The target is an Hpt domain-containing protein from Sharpea, and the sequence used may be just one domain of it. The site is a mostly helical surface where hydrophobic side chains lie among polar and charged ones. The binder is a nanobody (VHH), numbered sequentially along its chain rather than by an antibody scheme. All structures and effects on binding here are computational calls from predicted models, not measurements.

Target sequence: MKREDCILHGINYDDGVHRVVDNEELYQHFLKIFPQDPSYYELVNALASKKAEEAFQAAHKLKGVAANLSLDALYKPVCILVEELRRHDLSHIDQSFPPVKKAYVDIVDFITHSS

Starting nanobody: QVQLVESGGGLVQAGDSLRLSCAASGRPLSGYNVGWFRQALGKEREFVAVILYIADFTYYTDSVKGRFTISRDNAKNTVYLQMNSLKPEDTAVYYCARWDPGNLLGPLRLSEIDYWGQGTQVTVSS

Structure prediction before any mutation:
């Protein structure tokens, strides 16, 4: 994956490499496995079932992975959703979840079509 | 609370193999990141091997690549470290650790590790 292409898809490449103590090869491996993280689908399933605590736990895991990999486009909307779910407040999901879905799908599509 | 108990350490000769076990009680290891760390006398604790909750992805410190293999058995709530072709430089206390699944960088920031075992001594004589 090229640095410039990552940046275009909301991946803060330089910050991500810095977080792994400049081990660019390891950072590339972490990006390649990100689509296998089950947290997004756990979140979708929990929201569909209105299980607020399960949704919070899934979103919190997704936020942590996004932070560790510097997936800024995903991190920002997922932070908003996590704080609503921490309160078990499902009343704003129609507004707070779609930005998370869009960012997730965009990043996963980019990663899976890049080598 | 989770308790991590390492076993399988001992005194061996260079070229020998050992298998370390880390048995968890209280809470599962499945769904978490688990790793092996080691501390030689007079040195800082260092990362050895990690198995991530994401896809059971494994990675190793350079000095053990090709010789050590981490694996997990979720049914037994246990993580293993198979250590082959042991060298005197592998002499250390080996610690099992578990940390939050979203923290992929735990091996690089030891203060972010949630739970440590008590350690098991591995001594490799030449």
């Amino acid at each position: 994956m090229k640095r410039e292409d990552c940046i275009l898809h909301g991946i803060n490449y330089d910050d991500g490499v810095h977080r792994v103590v400049d081990n660019e090869e390891l950072y590339q491996h972490f990006l390649k496995i990100f689509p296998q993280d089950p947290s997004y689908y756990e979140l979708v399933n929990a929201l569909a079932s209105k299980k607020a605590e399960e949704a919070f736990q899934a979103a919190h895991k997704l936020k942590g992975v996004a932070a560790n990999l510097s997936l800024d486009a995903l991190y920002k909307p997922v932070c908003i959703l996590v704080e609503e779910l921490r309160r078990h407040d499902l009343s704003h999901i129609d507004q707070s979840f779609p930005p998370v879905k869009k960012a997730y799908v965009d990043i996963v599509d980019f990663i899976t079509h890049s080598s | 609370q989770v308790q991590l108990v390492e076993s399988g350490g001992g005194l061996v000769q260079a070229g020998d193999s050992l298998r370390l076990s880390c048995a968890a009680s209280g809470r599962p290891l499945s769904g978490y990141n688990v790793g092996w760390f080691r501390q030689a006398l007079g040195k800082e604790r260092e990362f050895v091997a990690v198995i991530l909750y994401i896809a059971d992805f494994t990675y190793y410190t350079d000095s053990v690549k090709g010789r050590f293999t981490i694996s997990r058995d979720n049914a037994k709530n246990t993580v293993y470290l198979q250590m082959n072709s042991l060298k005197p430089e592998d002499t250390a206390v080996y610690y099992c650790a578990r940390w939050d699944p979203g923290n992929l960088l735990g091996p690089l920031r030891l203060s972010e590790i949630d739970y440590w075992g008590q350690g098991t001594q591995v001594t490799v004589s030449s």

At the start, the nanobody's CDR2 lies against the target's Leu26, His29, Phe30, Ile33 and the stretch from Gln36 to Ser39. Its CDR3 reaches the target's Arg19, Val20, Phe30, Lys61, Val65, Asn68 and Leu69. Every mutation is in the nanobody, and each variant is built on the current lead and compared with it.

The first variant is L108Y, in CDR3, and its predicted affinity comes out ahead of the starting design. Leu108 packs against the target's Val20, while tyrosine reaches both Val20 and Val21. The broader ring probably covers more of this small hydrophobic patch. This variant becomes the current lead.

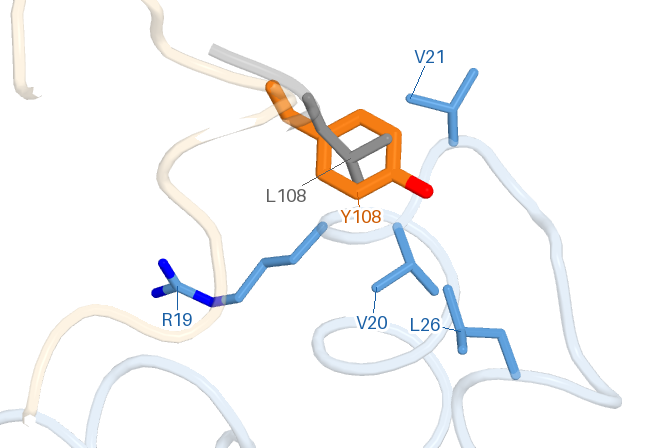
L108Y beside the target's Arg19, Val20, Val21 and Leu26, with the old side chain gray, the new one orange and target residues blue. In every panel, a dashed line is a polar contact in that particular model; a bond that most other predictions lack is treated as absent in the text.

For Y53H, F57T and L105H together, the prediction is a large setback, with no reliable binding pose. In the lead, Tyr53 hydrogen-bonds to the target's Asp37, Phe57 covers Leu26, His29, Phe30 and Ile33, and Leu105 rests on Arg19 and Asn68. Smaller or more polar replacements may weaken this packing, but their effects cannot be separated.

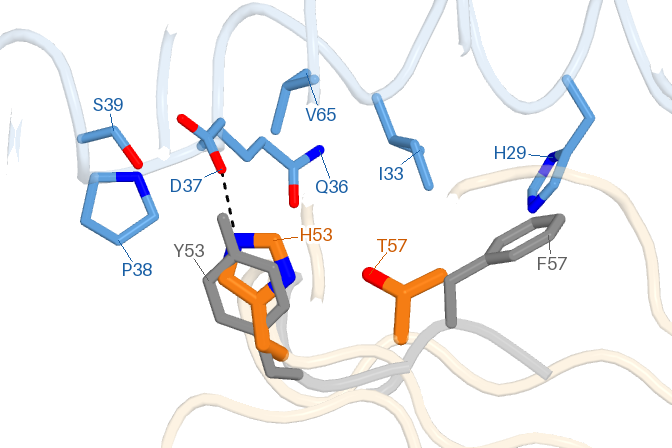
F57T and Y53H near the target's His29, Ile33, Asp37 and Pro38.

Modeling suggests that with L52F, in CDR2, the binder loses affinity. Both side chains contact the target's Phe30, so the differences lie nearby. The binder's Tyr59 leaves Phe30 and hydrogen-bonds to Asn23, Leu104 gains contact with Phe30, and Leu105 loses its backbone hydrogen bond to Asn68. In this setting the larger ring seems to displace its neighbors. Leu52 stays.

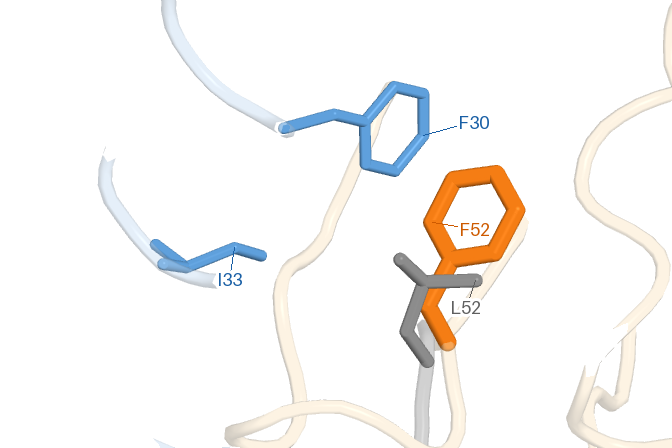
L52F beside the target's Phe30 and Ile33.

The computed affinity of F57R, Y59F and Y108F falls far behind the current lead, and the complex is too uncertain to read. Two mutations only remove hydroxyls, from rings that lie on the target's Leu26 and Phe30 (position 59) and Val20 and Val21 (position 108). F57R puts a charge on a largely hydrophobic surface, making it a plausible but unproven cause.

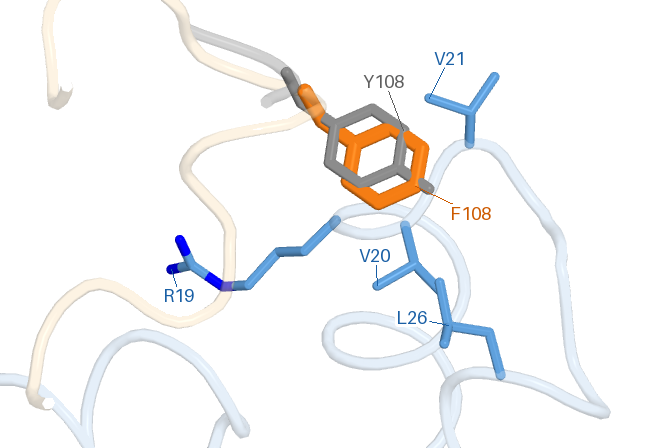
Y108F near the target's Val20, Val21 and Leu26.

Y53V, N103P and L104T amount to a severe predicted setback, leaving no trustworthy pose. Valine cannot make Tyr53's hydrogen bond to the target's Asp37. In CDR3, Asn103 only grazes the target's Asn68, but proline could restrict the loop just where Leu104 makes a backbone hydrogen bond to that residue. Threonine also offers less surface than leucine to the target's Leu69.

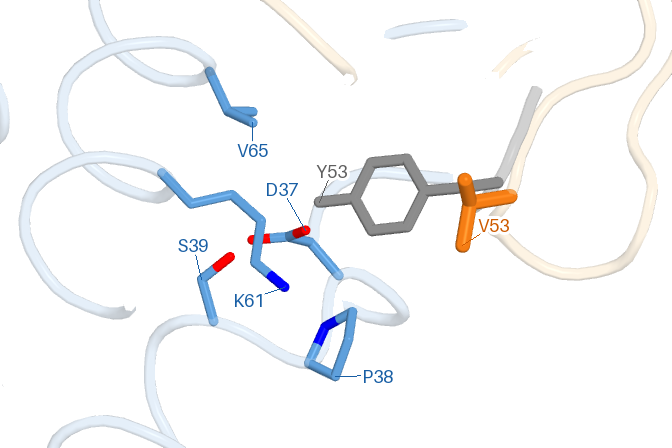
Y53V, laid onto the earlier design's pose, near the target's Asp37, Pro38 and Ser39.

With I54W, F57Y and Y59R, the binder is modeled to lose much of its affinity and has no clear placement. Ile54 ordinarily fits against the target's Ile33, Gln36 and Asp37, where tryptophan may be too bulky. The other two mutations bring a hydroxyl and a charge to the nonpolar surface around the target's Leu26 and Phe30.

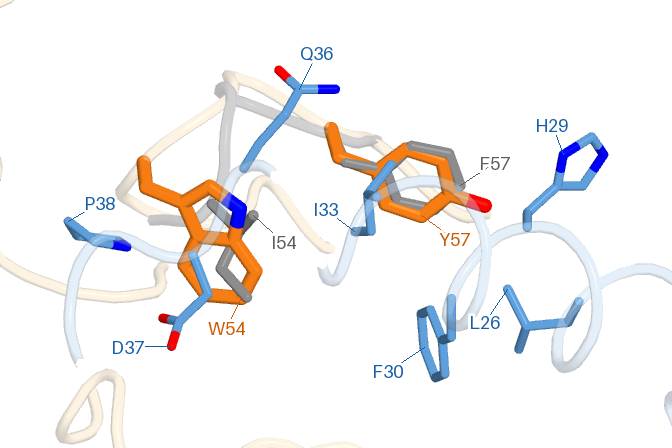
I54W and F57Y, laid onto the earlier design's pose, near the target's Leu26, Phe30, Ile33 and Gln36.

The expected affinity of I54E, Y59L and G102Q comes out far behind, without a dependable pose. Glutamate at 54 would bring a negative charge toward the target's Asp37, and leucine removes the ring that lies on its Leu26 and Phe30. Glutamine adds a side chain where Gly102 skims the target's Lys61, Gly64, Val65 and Asn68. Any of these could contribute.

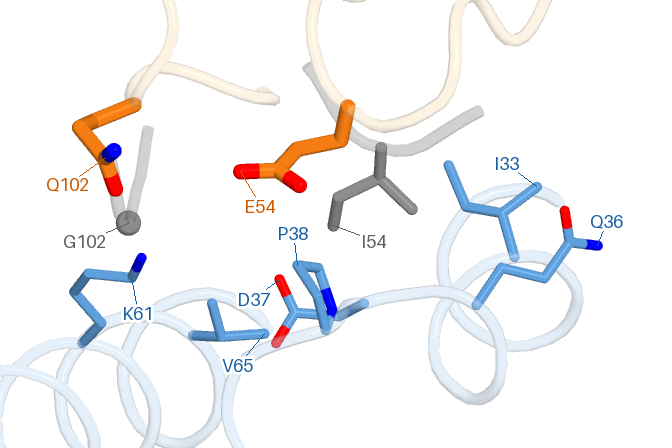
I54E and G102Q near the target's Ile33, Asp37, Lys61 and Val65.

For G102F alone, the computed result is a large setback. The new ring finds the target's Asp37, Pro38 and Lys61, but the binder gives up Tyr53's hydrogen bond to Asp37, Leu52's packing on Phe30 and Pro101's on Lys61. With these neighbors, the ring appears to cost more in existing contacts than it adds. The lead keeps Gly102.

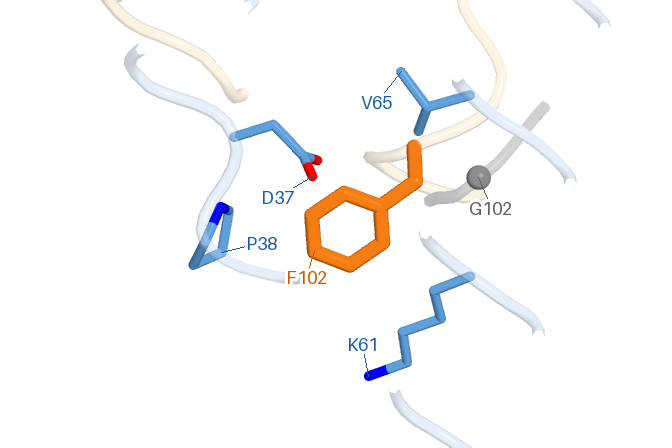
G102F among the target's Asp37, Pro38, Lys61 and Val65.

Modeling suggests that A55E, Y59F and L104I together gain affinity. Glu55 lies against the target's Gln36 as alanine did, and Phe59 keeps the packing on Leu26 and Phe30. Ile104 retains the backbone hydrogen bond to Asn68 and the contact with Leu69, and adds Val65. Next to it, the binder's Leu105 now also reaches Val20 and Phe30. Fuller hydrophobic packing by CDR3 is a reasonable explanation, though no single mutation can take the credit. All three enter the current lead.

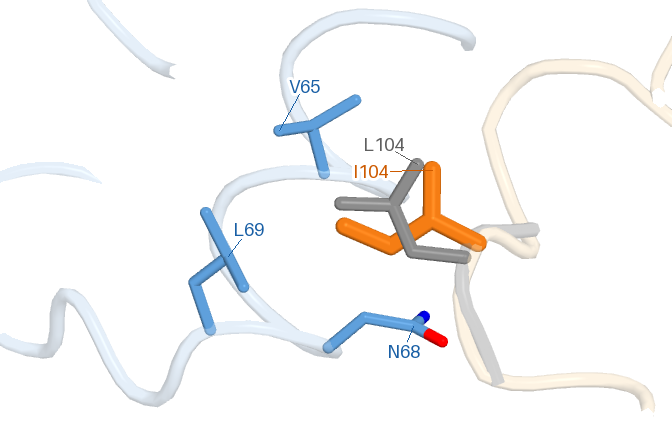
L104I beside the target's Val65, Asn68 and Leu69.

The predicted affinity of F57L, L105T and Y108R lands far behind this lead, and no convincing complex forms. Leucine removes the ring lying on the target's His29, Phe30 and Ile33, while threonine shortens the side chain spanning its Arg19, Val20, Phe30 and Asn68. Arginine at 108 would put a charge on Val20, Val21 and Leu26, close to the target's own Arg19.

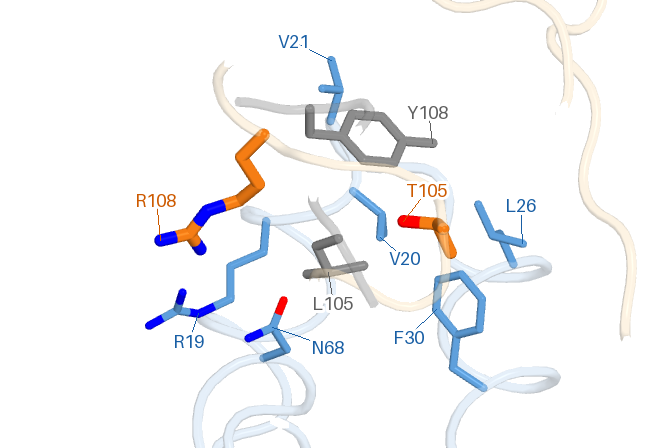
Y108R and L105T, laid onto the earlier design's pose, near the target's Arg19, Val20, Val21 and Phe30.

F57L, N103D and I104V also come to a major predicted setback, with the pose unresolved. The ring at 57 is again missing, aspartate adds a charge beside the target's Asn68, and valine trims the side chain touching its Val65 and Leu69. Sharing F57L with the previous variant casts suspicion on that mutation without isolating it.

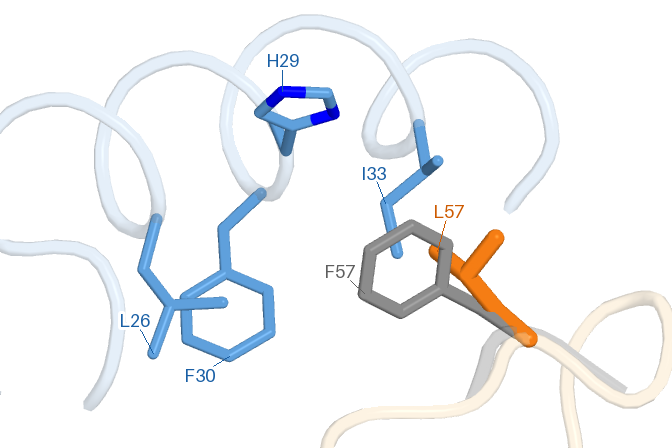
F57L, laid onto the earlier design's pose, near the target's Leu26, His29, Phe30 and Ile33.

With F59Y, I104L and Y108H, modeled affinity drops sharply and the binder's position is uncertain. The first two restore residues that an earlier lead tolerated. That points tentatively to histidine, which is smaller and more polar than tyrosine and may cover the target's Val20, Val21 and Leu26 poorly. The reversions, now combined with Glu55, could also matter.

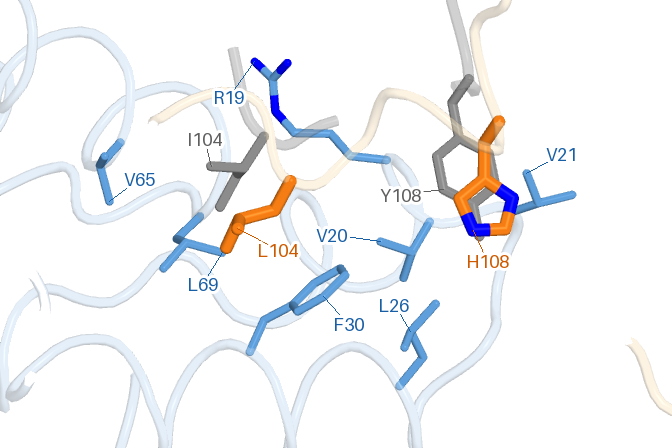
I104L and Y108H near the target's Val20, Val21, Val65 and Leu69.

L52F is tried on the updated lead, and its computed affinity comes out far behind. Leu52 sits on the target's Phe30, but with phenylalanine there is no credible pose to inspect. Crowding is possible, though the contacts do not explain why the loss is greater this time.

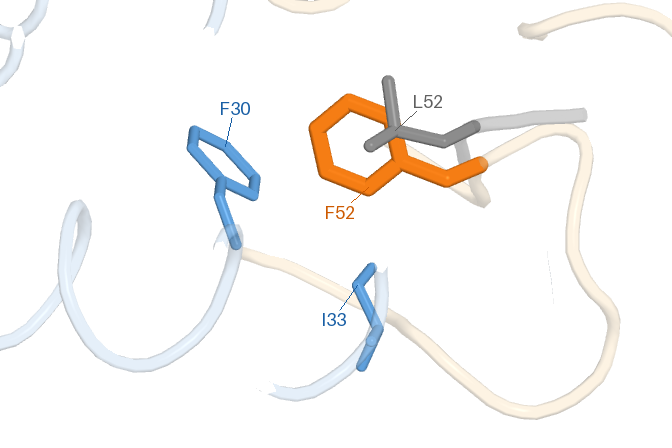
L52F near the target's Phe30 and Ile33.

For L52V, P101E and L105E, the prediction is a heavy setback with no settled pose. Valine shortens the side chain touching the target's Phe30. The glutamates might in principle pair with its Lys61 and Arg19, but they replace a rigid proline and a leucine that packs on Val20 and Phe30. Nearby opposite charges are evidently not enough in this combination.

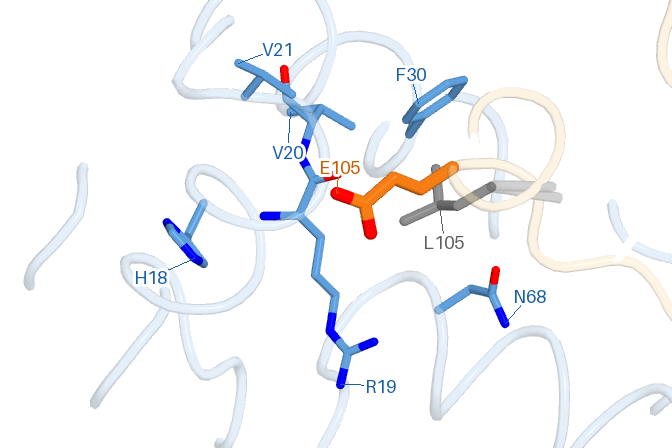
L105E, laid onto the earlier design's pose, near the target's Arg19, Val20, Phe30 and Asn68.

Modeling suggests a steep loss of affinity with Y53L, F57M and G102Y, and gives no reliable arrangement. Leucine cannot make Tyr53's hydrogen bonds to the target's Asp37 and Ser39, and methionine replaces the flat ring on His29, Phe30 and Ile33. Tyrosine adds bulk where Gly102 shares a backbone hydrogen bond with the target's Val65.

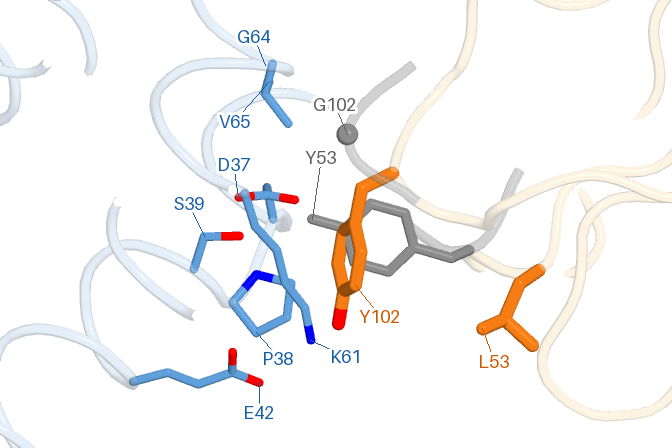
G102Y and Y53L near the target's Asp37, Pro38, Ser39 and Val65.

The predicted affinity of V34T, L52F and G102F comes out ahead of the current lead. The binder shifts on the target, with Phe52 now covering Leu26 as well as Phe30. Phe102 gives up glycine's backbone hydrogen bond to Val65 and lies across Ile33, Gln36, Asp37 and Pro38. The binder's Tyr53 loses its hold on Asp37, Pro38 and Ser39, but Ile54 gains a backbone hydrogen bond to His29, Glu55 packs against the same histidine, and Phe57 reaches Glu25.

Position 34, in CDR1, makes no steady target contact before or after, so any effect of it is probably indirect. Each phenylalanine was unfavorable when introduced alone, which suggests that they need the shifted pose, though the part played by V34T is unresolved. All three mutations are carried forward.

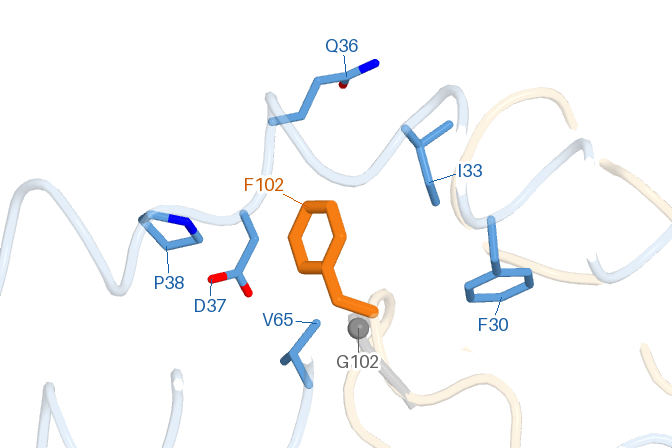
G102F, with the old binder laid onto the new pose, beside the target's Ile33, Gln36, Asp37 and Pro38.

For L105S, the computed result is a large setback, and the pose is no longer well defined. Leu105 packs against the target's Arg19 and Asn68, which serine is probably too short and polar to do. This single mutation shows that the position matters in the model, in line with the earlier combinations that replaced it.

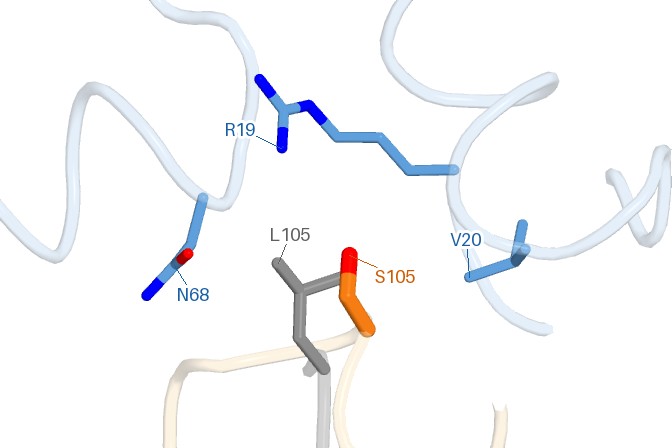
L105S near the target's Arg19, Val20 and Asn68.

With P101I, I104M and L105E, the binder is predicted to lose much of its affinity and lacks a believable pose. Pro101 only brushes the target's Phe30 and Ile33, but may help shape the loop. Ile104 now nestles among the target's Val20, Leu26, Tyr27, Phe30, Asn68 and Leu69, where flexible methionine could fit less well. Losing Leu105 from Arg19 and Asn68 may be enough by itself.

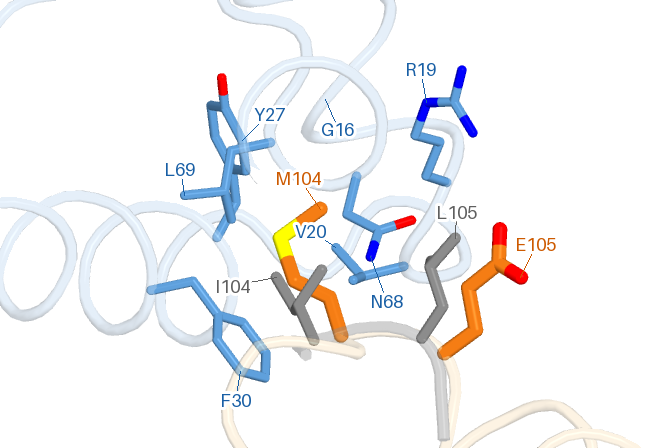
I104M and L105E near the target's Arg19, Val20, Tyr27, Phe30 and Leu69.

The best design overall carries V34T, L52F, A55E, Y59F, G102F, L104I and L108Y. It is predicted to bind far better than the starting nanobody, although its modeled interface is only moderately confident.

Final nanobody: QVQLVESGGGLVQAGDSLRLSCAASGRPLSGYNTGWFRQALGKEREFVAVIFYIEDFTFYTDSVKGRFTISRDNAKNTVYLQMNSLKPEDTAVYYCARWDPFNILGPYRLSEIDYWGQGTQVTVSS

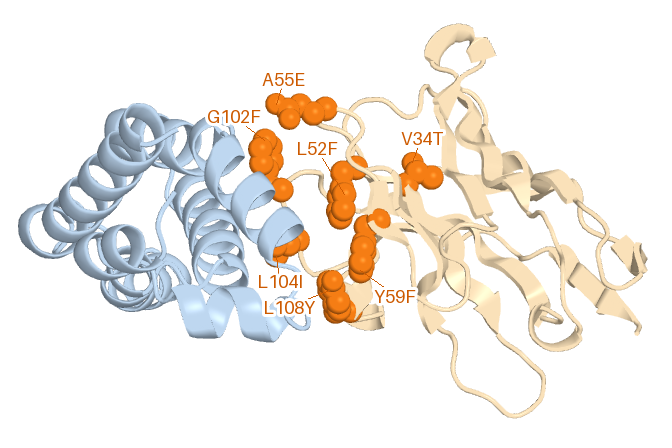
The whole final complex, with the target pale blue, the binder pale orange and side chains that differ from the start as orange spheres.

The predictions favor a binder that covers the target's hydrophobic surface around Val20, Leu26, Phe30 and Ile33. In CDR3, they favor isoleucine at 104 in the nonpolar cluster, leucine at 105 against Arg19 and Asn68, and tyrosine at 108 over Val20, Val21 and Leu26. In CDR2, they favor isoleucine at 54 against Ile33 and phenylalanine at 57 against Glu25, Leu26 and His29, though these two were only ever changed in combinations. Phenylalanines at 52 and 102 are favored only as a pair, alongside Thr34 and in the shifted pose.

Polar contacts complete the final model: the binder's Glu55 forms a salt bridge with the target's Lys32, Asn103 hydrogen-bonds to Asn68, and Tyr108 to the backbone of Val20. The predictions argue against small, polar or charged residues at 105 and, less directly, against charges at 54, 57, 59 and 108. Bulk that displaces existing contacts without enough in return also fares poorly. Like charges remain close between the binder's Asp100 and the target's Asp37, and between its Arg109 and the target's Arg19, and no variant tests whether relieving them would help.